# Designing a minibinder for an MHC class I-like protein

The target is an MHC class I-like antigen recognition-like domain-containing protein from Clupeocephala.

Target sequence: MFHLLTCFLTPFSHVSLQINTLYTTFTLSKDVALPGIYEFTALGLLDDQEIDYYNSQEQVKVPKQDWMKEKLQPDYWDKGTQSRKSKEQWFKVNVDILMQRMGHNQTG

Starting minibinder: MSRLIVILVEFPDGAVYLLVGRSRRRLAAARRRVVRAHRRDAPLRSEPGVPILRRRPGAPPGVFELVDPDRPVDIVFPPP

Predicted complex (target, then binder):
Amino acid sequence: MFHLLTCFLTPFSHVSLQINTLYTTFTLSKDVALPGIYEFTALGLLDDQEIDYYNSQEQVKVPKQDWMKEKLQPDYWDKGTQSRKSKEQWFKVNVDILMQRMGHNQTG
Amino acid sequence: MSRLIVILVEFPDGAVYLLVGRSRRRLAAARRRVVRAHRRDAPLRSEPGVPILRRRPGAPPGVFELVDPDRPVDIVFPPP
């Protein structure tokens, strides 16, 4: 025979606090010629769940989850698209600077 | 020679990291390390072949430093 308190308290025996991490990852890959792999992409993530996406070919930020599509207004998507276009341009301008400075030019 | 790949990771608190490498698998692993370290406020180091840069706290937005306690290397990007 089990105790009534055991029935009430058993769900708490494994309580853990889960902390979700929101972040955006931007990827630049020069001279890529593979299907589905673009020179520049931006991927929004909530832990392992993809929530929005942009690539250099379509140049539009799109939802990756139905709840993102349903909850956010068109101006969120328009502003997000412009932000990603600006980030894409920043990468195109600055990747050569990064390569030069990280590699320490040994030729004159 | 394999192509260069650059990954930038942005967090809502304003932290920004750059990862540089030529291996997609090593970069994916390094990105997971960055996200885990940021979430846990834990130490992070660059590895050979996948340097990790962090935006310097308190500096202008284009100033990045190599995440390596023995080698202070700075990279400054011009404003857009």

Every structure and change in binding here is computed rather than measured.

## The first strand and its surroundings

The starting design is the current lead. Its Glu10, on the first strand, pairs backbones with target Thr24, rests against Phe26 and forms a salt bridge with Lys87. Its helical Arg31 grazes target Thr25. Does a design with arginine in place of Glu10 and glycine in place of Arg31 lose affinity?

Result: Yes, predicted affinity falls sharply. Arg10 puts a positive charge near target Lys87, Gly31 makes no steady contact, and the binder shifts, changing its strand pairing. Charge repulsion is a likely cause, though glycine may also destabilize the helix.

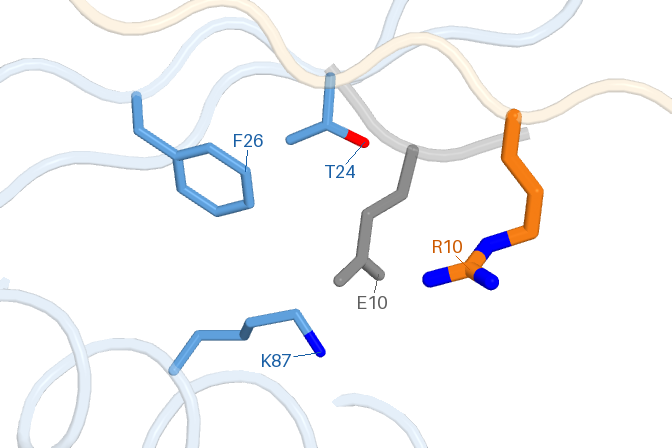
Arginine in place of Glu10 near target Thr24, Phe26 and Lys87, with the old side chain gray, the new one orange and target residues blue. Each close-up shows one of several predicted models, with close polar atoms joined by dashes; the text follows the consensus of the predictions, so the two can differ.

Binder Arg3 brushes target residues 30 to 32, Ile7 rests on Thr27, Phe11 on Thr21 and Tyr23, and Val35 on Tyr23. Does a design with tyrosine in place of Arg3, serine in place of Ile7, isoleucine in place of Phe11 and leucine in place of Val35 undermine the current lead?

Result: Yes, modelled binding weakens. Tyr3 meets target Val32, Ser7 hydrogen-bonds to Thr25 and Leu35 keeps Tyr23, but Ile11 hardly reaches the target. Losing the aromatic ring may matter, though four replacements share the outcome.

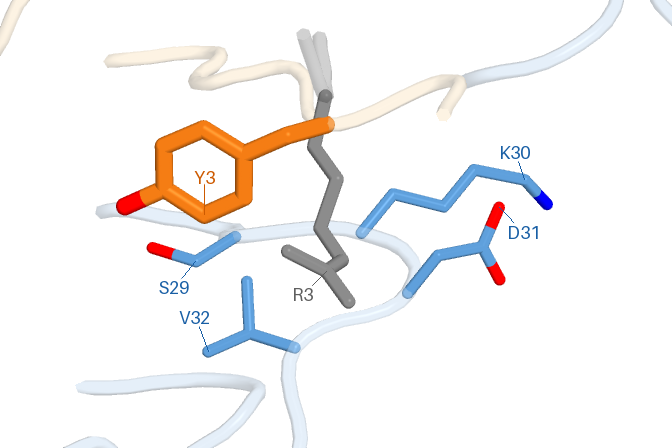
Tyrosine in place of Arg3, beside target Lys30, Asp31 and Val32.

Binder Arg3 and Arg24 only skim the target's surface, while Leu53 and Ile75 press on its Met102, with Ile75 also reaching Arg101. Imagine valine in place of Arg3, histidine in place of Arg24, and phenylalanine in place of both Leu53 and Ile75. How would affinity compare?

Result: Predicted affinity is lower. Val3 and His24 remain peripheral. Phe53 keeps target Met102, Phe75 trades it for Leu98, and binder Phe77 loses target Ile97. The two new rings may crowd this patch, but neither is tested alone.

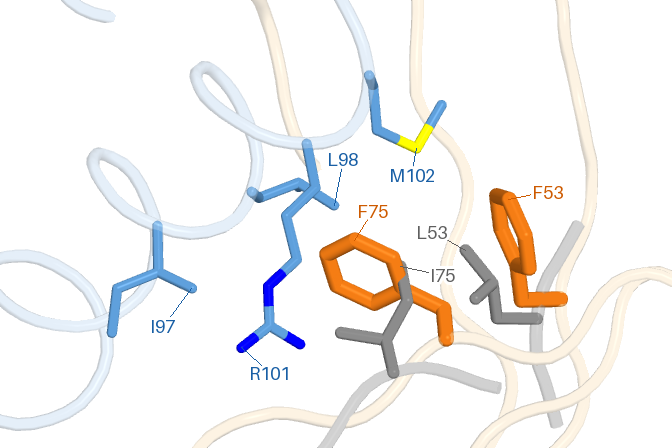
Phenylalanine in place of Ile75 and Leu53, near target Leu98, Arg101 and Met102.

Binder Pro12, just past the first strand, leans on target Leu22. Does a design with aspartate in place of Pro12 bind more tightly?

Result: Yes, tighter binding is predicted, and this becomes the current lead. Asp12 keeps the contact and adds a backbone hydrogen bond to Leu22, probably because it has the amide hydrogen that proline lacks. Binder Arg39 also gains a hydrogen bond to target Thr21 and a salt bridge with Asp47.

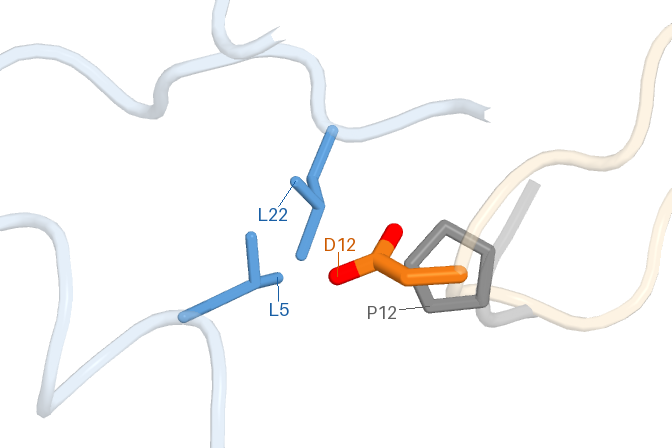
Aspartate in place of Pro12, beside target Leu5 and Leu22.

Binder Leu8 pairs backbones with target Phe26 and nestles against Phe26 and Phe91. Phe11 covers target Thr21 and Tyr23, Arg24 now hydrogen-bonds to Ser29, and Ile75 touches Arg101 and Met102. Is affinity lost with threonine in place of Leu8, proline in place of Phe11, tyrosine in place of Arg24 and phenylalanine in place of Ile75?

Result: Yes, the predicted loss is large. Phe75 keeps its partners, but Thr8 loses the backbone bond, Pro11 makes only glancing contact and Tyr24 has no steady partner. Disrupted strand pairing is a plausible explanation.

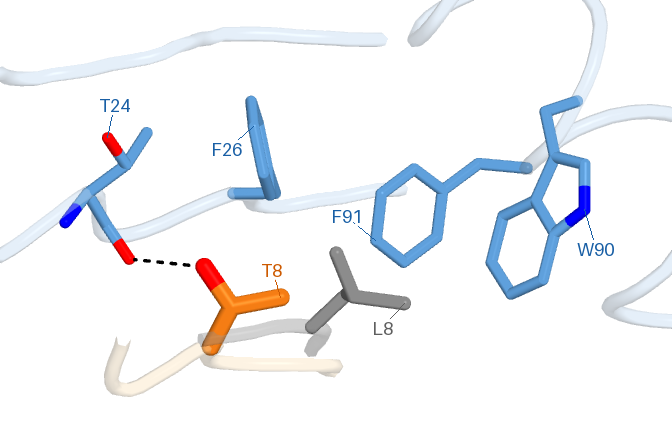
Threonine in place of Leu8, near target Phe26, Trp90 and Phe91.

## Along the target's helix

Binder Ile75 lies against target Arg101 and Met102. Does methionine in place of Ile75 undermine the current lead?

Result: No, it keeps pace in the prediction, and the current lead stays. Met75 touches the same pair, suggesting that a flexible hydrophobic side chain serves as well as a branched one.

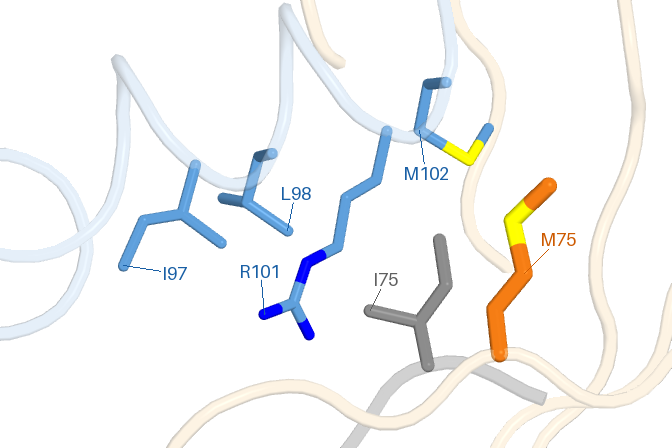
Methionine in place of Ile75, beside target Arg101 and Met102.

Binder Pro51 sits in a loop against target Met102. Imagine a design differing only by leucine in place of Pro51. How would its affinity compare?

Result: Predicted affinity is far lower. No reliable bound arrangement emerges, so contacts cannot explain the drop. Proline's rigid ring may hold the loop in shape.

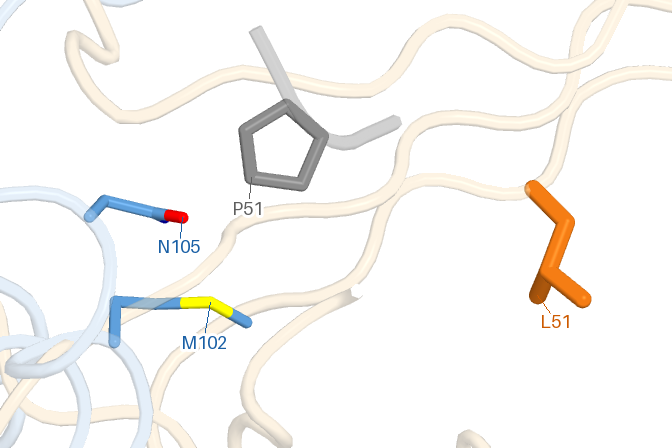
Leucine in place of Pro51, laid onto the earlier design's pose near target Met102 and Asn105.

Binder Phe77 spreads across target Trp90, Asn94, Ile97 and Leu98. Does tyrosine in place of Phe77 tighten binding?

Result: No, modelled binding is essentially unchanged, and Phe77 stays. Tyr77 gains a hydrogen bond to the backbone of Asn94 but loses Ile97, perhaps an even trade.

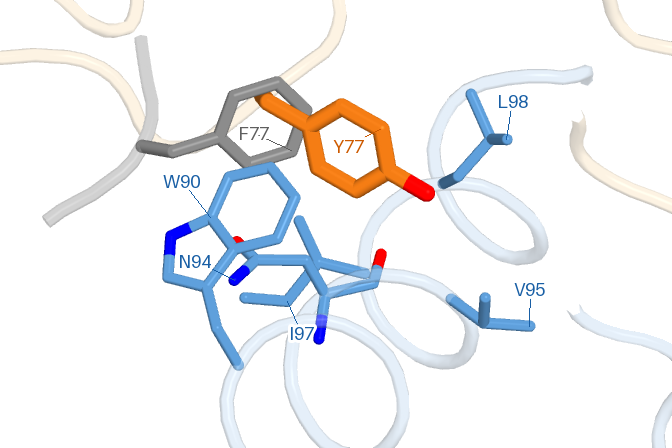
Tyrosine in place of Phe77, near target Trp90, Asn94, Ile97 and Leu98.

## The ends and middle of the paired strand

Binder Leu4 touches target Met99, and Ile7 rests on Thr27. Does a design with glycine in place of Leu4 and glutamine in place of Ile7 lose affinity?

Result: No, it gains predicted affinity and becomes the current lead. Gly4 forms a backbone hydrogen bond with target Lys30, while Gln7 lies across Thr25 and Thr27 and hydrogen-bonds to the latter. Glycine's flexibility may extend the pairing, and glutamine may suit the polar threonines, but their contributions cannot be separated.

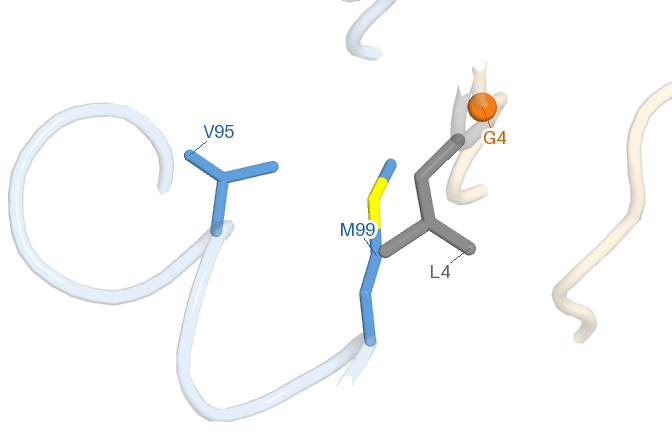
Glycine in place of Leu4, near target Val95 and Met99.

Binder Asp12 touches target Leu22 and bonds to its backbone. Does restoring proline in place of Asp12 undermine the current lead?

Result: Yes, predicted binding weakens, so Asp12 stays. The backbone bond disappears, as does the salt bridge from binder Arg39 to target Asp47. This supports the idea that position 12 benefits from an amide hydrogen.

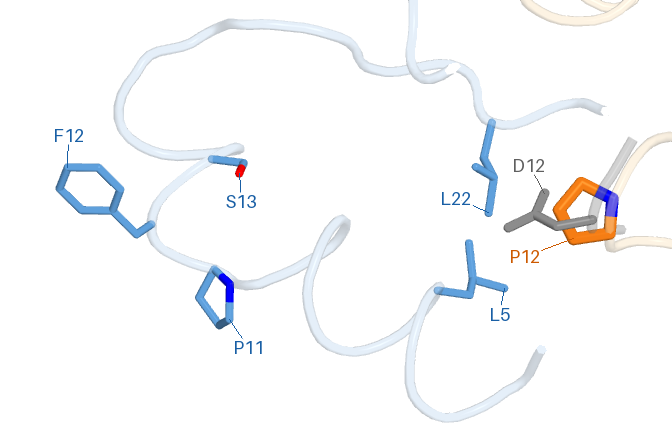
Proline in place of Asp12, near target Leu5, Phe12 and Leu22.

Binder Leu8 sits against target Phe26 and Phe91, and the backbone of Val76 bonds to target Arg101. Imagine tryptophan in place of Leu8 and glutamate in place of Val76. How would affinity compare?

Result: Predicted affinity is comparable, and neither is kept. Both backbone bonds at these positions survive, and Trp8 also reaches target Lys87 and Trp90, while binder Pro51 loses target Met102. There appears to be room for a larger ring, with no net benefit in this pairing.

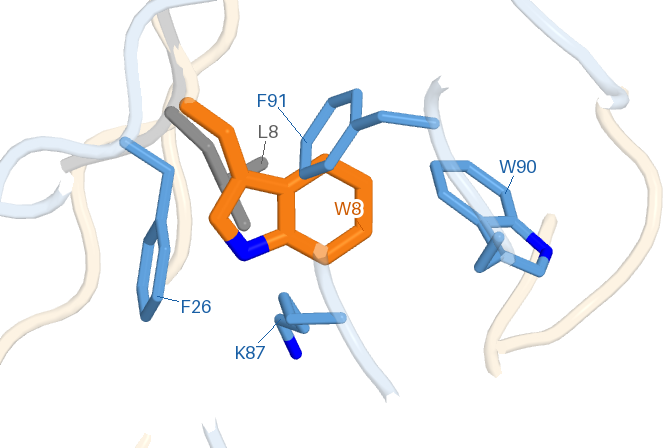
Tryptophan in place of Leu8, among target Phe26, Lys87, Trp90 and Phe91.

## The binder's tail and the neighboring strands

In the current lead, Phe77 lies against target Leu98, Arg101 and Met102. Does leucine in place of Phe77 tighten binding?

Result: No, computed binding is about the same, and the current lead stands. Leu77 settles on target Trp90, Asn94, Ile97 and Leu98, so an aromatic ring seems optional here.

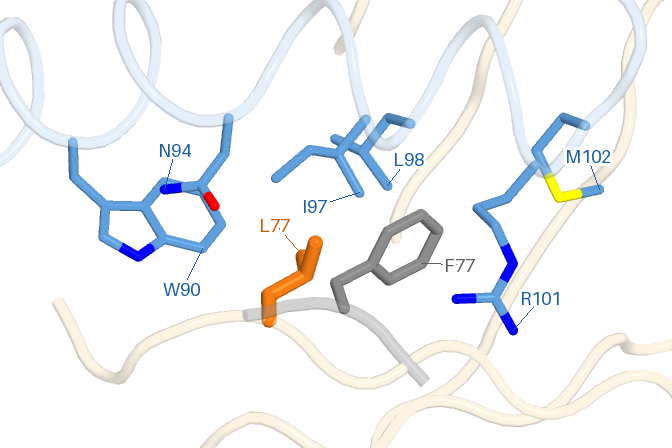
Leucine in place of Phe77, along the target helix from Trp90 to Met102.

Binder Val9 rests on target Tyr23. Does isoleucine in place of Val9 cost affinity?

Result: No, predicted affinity is preserved, and Val9 stays for now. Ile9 meets the same ring, and its extra carbon finds no new partner.

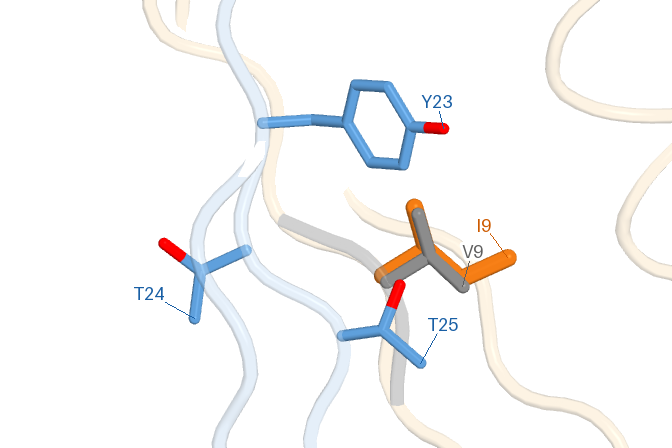
Isoleucine in place of Val9, beside target Tyr23, Thr24 and Thr25.

Besides those contacts at Val9 and Phe77, binder Val20 touches target Met102 and His104, and Pro78 touches Asn94 and Ile97. Does combining isoleucine in place of both Val9 and Val20, leucine in place of Phe77 and tyrosine in place of Pro78 undermine the current lead?

Result: No, it improves predicted binding and becomes the current lead. Ile9 and Leu77 make the same contacts as they do singly. Ile20 meets target Leu98 and Met102, while Tyr78 covers Val93, Asn94 and Ile97 and makes hydrogen bonds involving backbone atoms with Trp90 and Asn94. Since Ile9 and Leu77 are neutral alone, the gain may come from Ile20, Tyr78 or the combination.

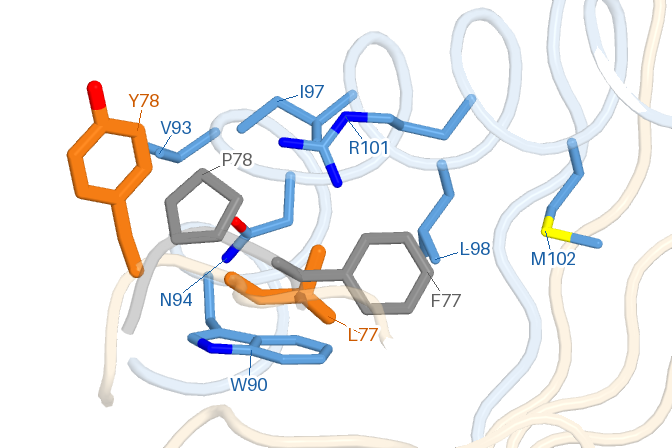
Leucine in place of Phe77 and tyrosine in place of Pro78, near target Trp90, Val93, Asn94, Ile97 and Leu98.

Binder Leu8 now touches target Phe26, Trp90 and Phe91, and Ile75 touches Leu98, Arg101 and Met102. Imagine histidine in place of Leu8 and methionine in place of Ile75. How would affinity compare?

Result: Predicted affinity is much lower. Met75 keeps all three partners. His8 retains its backbone bond but trades target Trp90 for Lys87, and binder Leu18 loses target Leu98. Methionine is tolerated in an earlier design, so suspicion falls on placing polar histidine among aromatic rings.

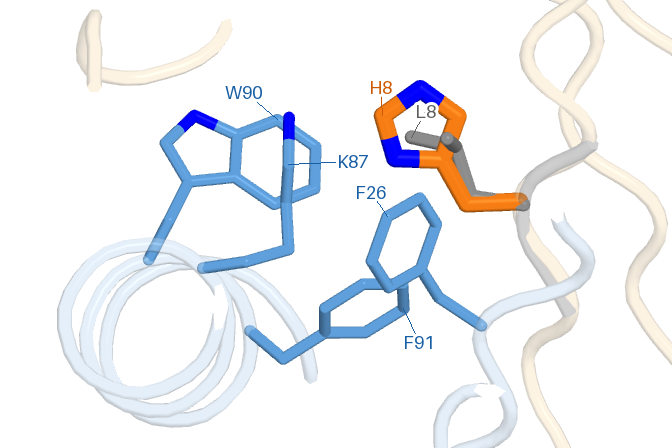
Histidine in place of Leu8, among target Phe26, Lys87, Trp90 and Phe91.

Binder Ile75 still spans target Leu98, Arg101 and Met102. Does valine in place of Ile75 tighten binding?

Result: No, predicted binding is essentially unchanged, and Ile75 stays. The shorter side chain gives up Leu98, apparently at little cost.

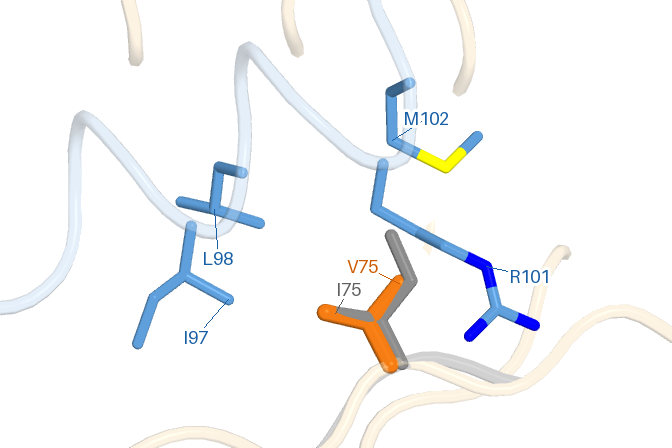
Valine in place of Ile75, near target Leu98, Arg101 and Met102.

## What this target wants

The best design carries Gly4, Gln7, Ile9, Asp12, Ile20, Leu77 and Tyr78. It is predicted to bind far better than the start, with a confidently modelled interface.

Final sequence: MSRGIVQLIEFDDGAVYLLIGRSRRRLAAARRRVVRAHRRDAPLRSEPGVPILRRRPGAPPGVFELVDPDRPVDIVLYPP

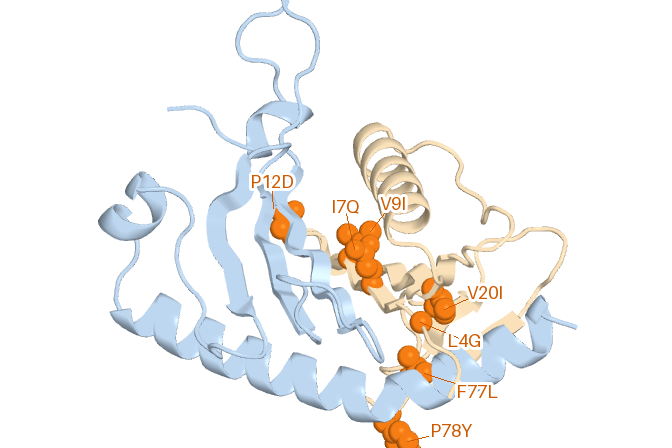
The final complex, with the target pale blue, the binder pale orange and side chains that differ from the start as orange spheres.

The predictions favor a long pairing of backbones, with binder positions 4, 6, 8, 10 and 12 bonded to target Lys30, Leu28, Phe26, Thr24 and Leu22. Along the binder's strand, they favor a hydrophobic side chain at 8 among the target's aromatic rings, glutamate at 10 opposite Lys87, and phenylalanine at 11 over Tyr23. Glycine at 4 and glutamine at 7 help as a pair.

Against the target's helix, they favor keeping binder Pro51 and covering the stretch from Trp90 to Met102 with largely hydrophobic side chains at 20, 75, 77 and 78. Position 75 accepts isoleucine, methionine or valine, and 77 accepts phenylalanine, tyrosine or leucine.

The clearest things to avoid are proline at 12 and leucine at 51. Arginine at 10, threonine or histidine at 8, isoleucine or proline at 11, and phenylalanine at 75 also look risky, though each appears only alongside other replacements.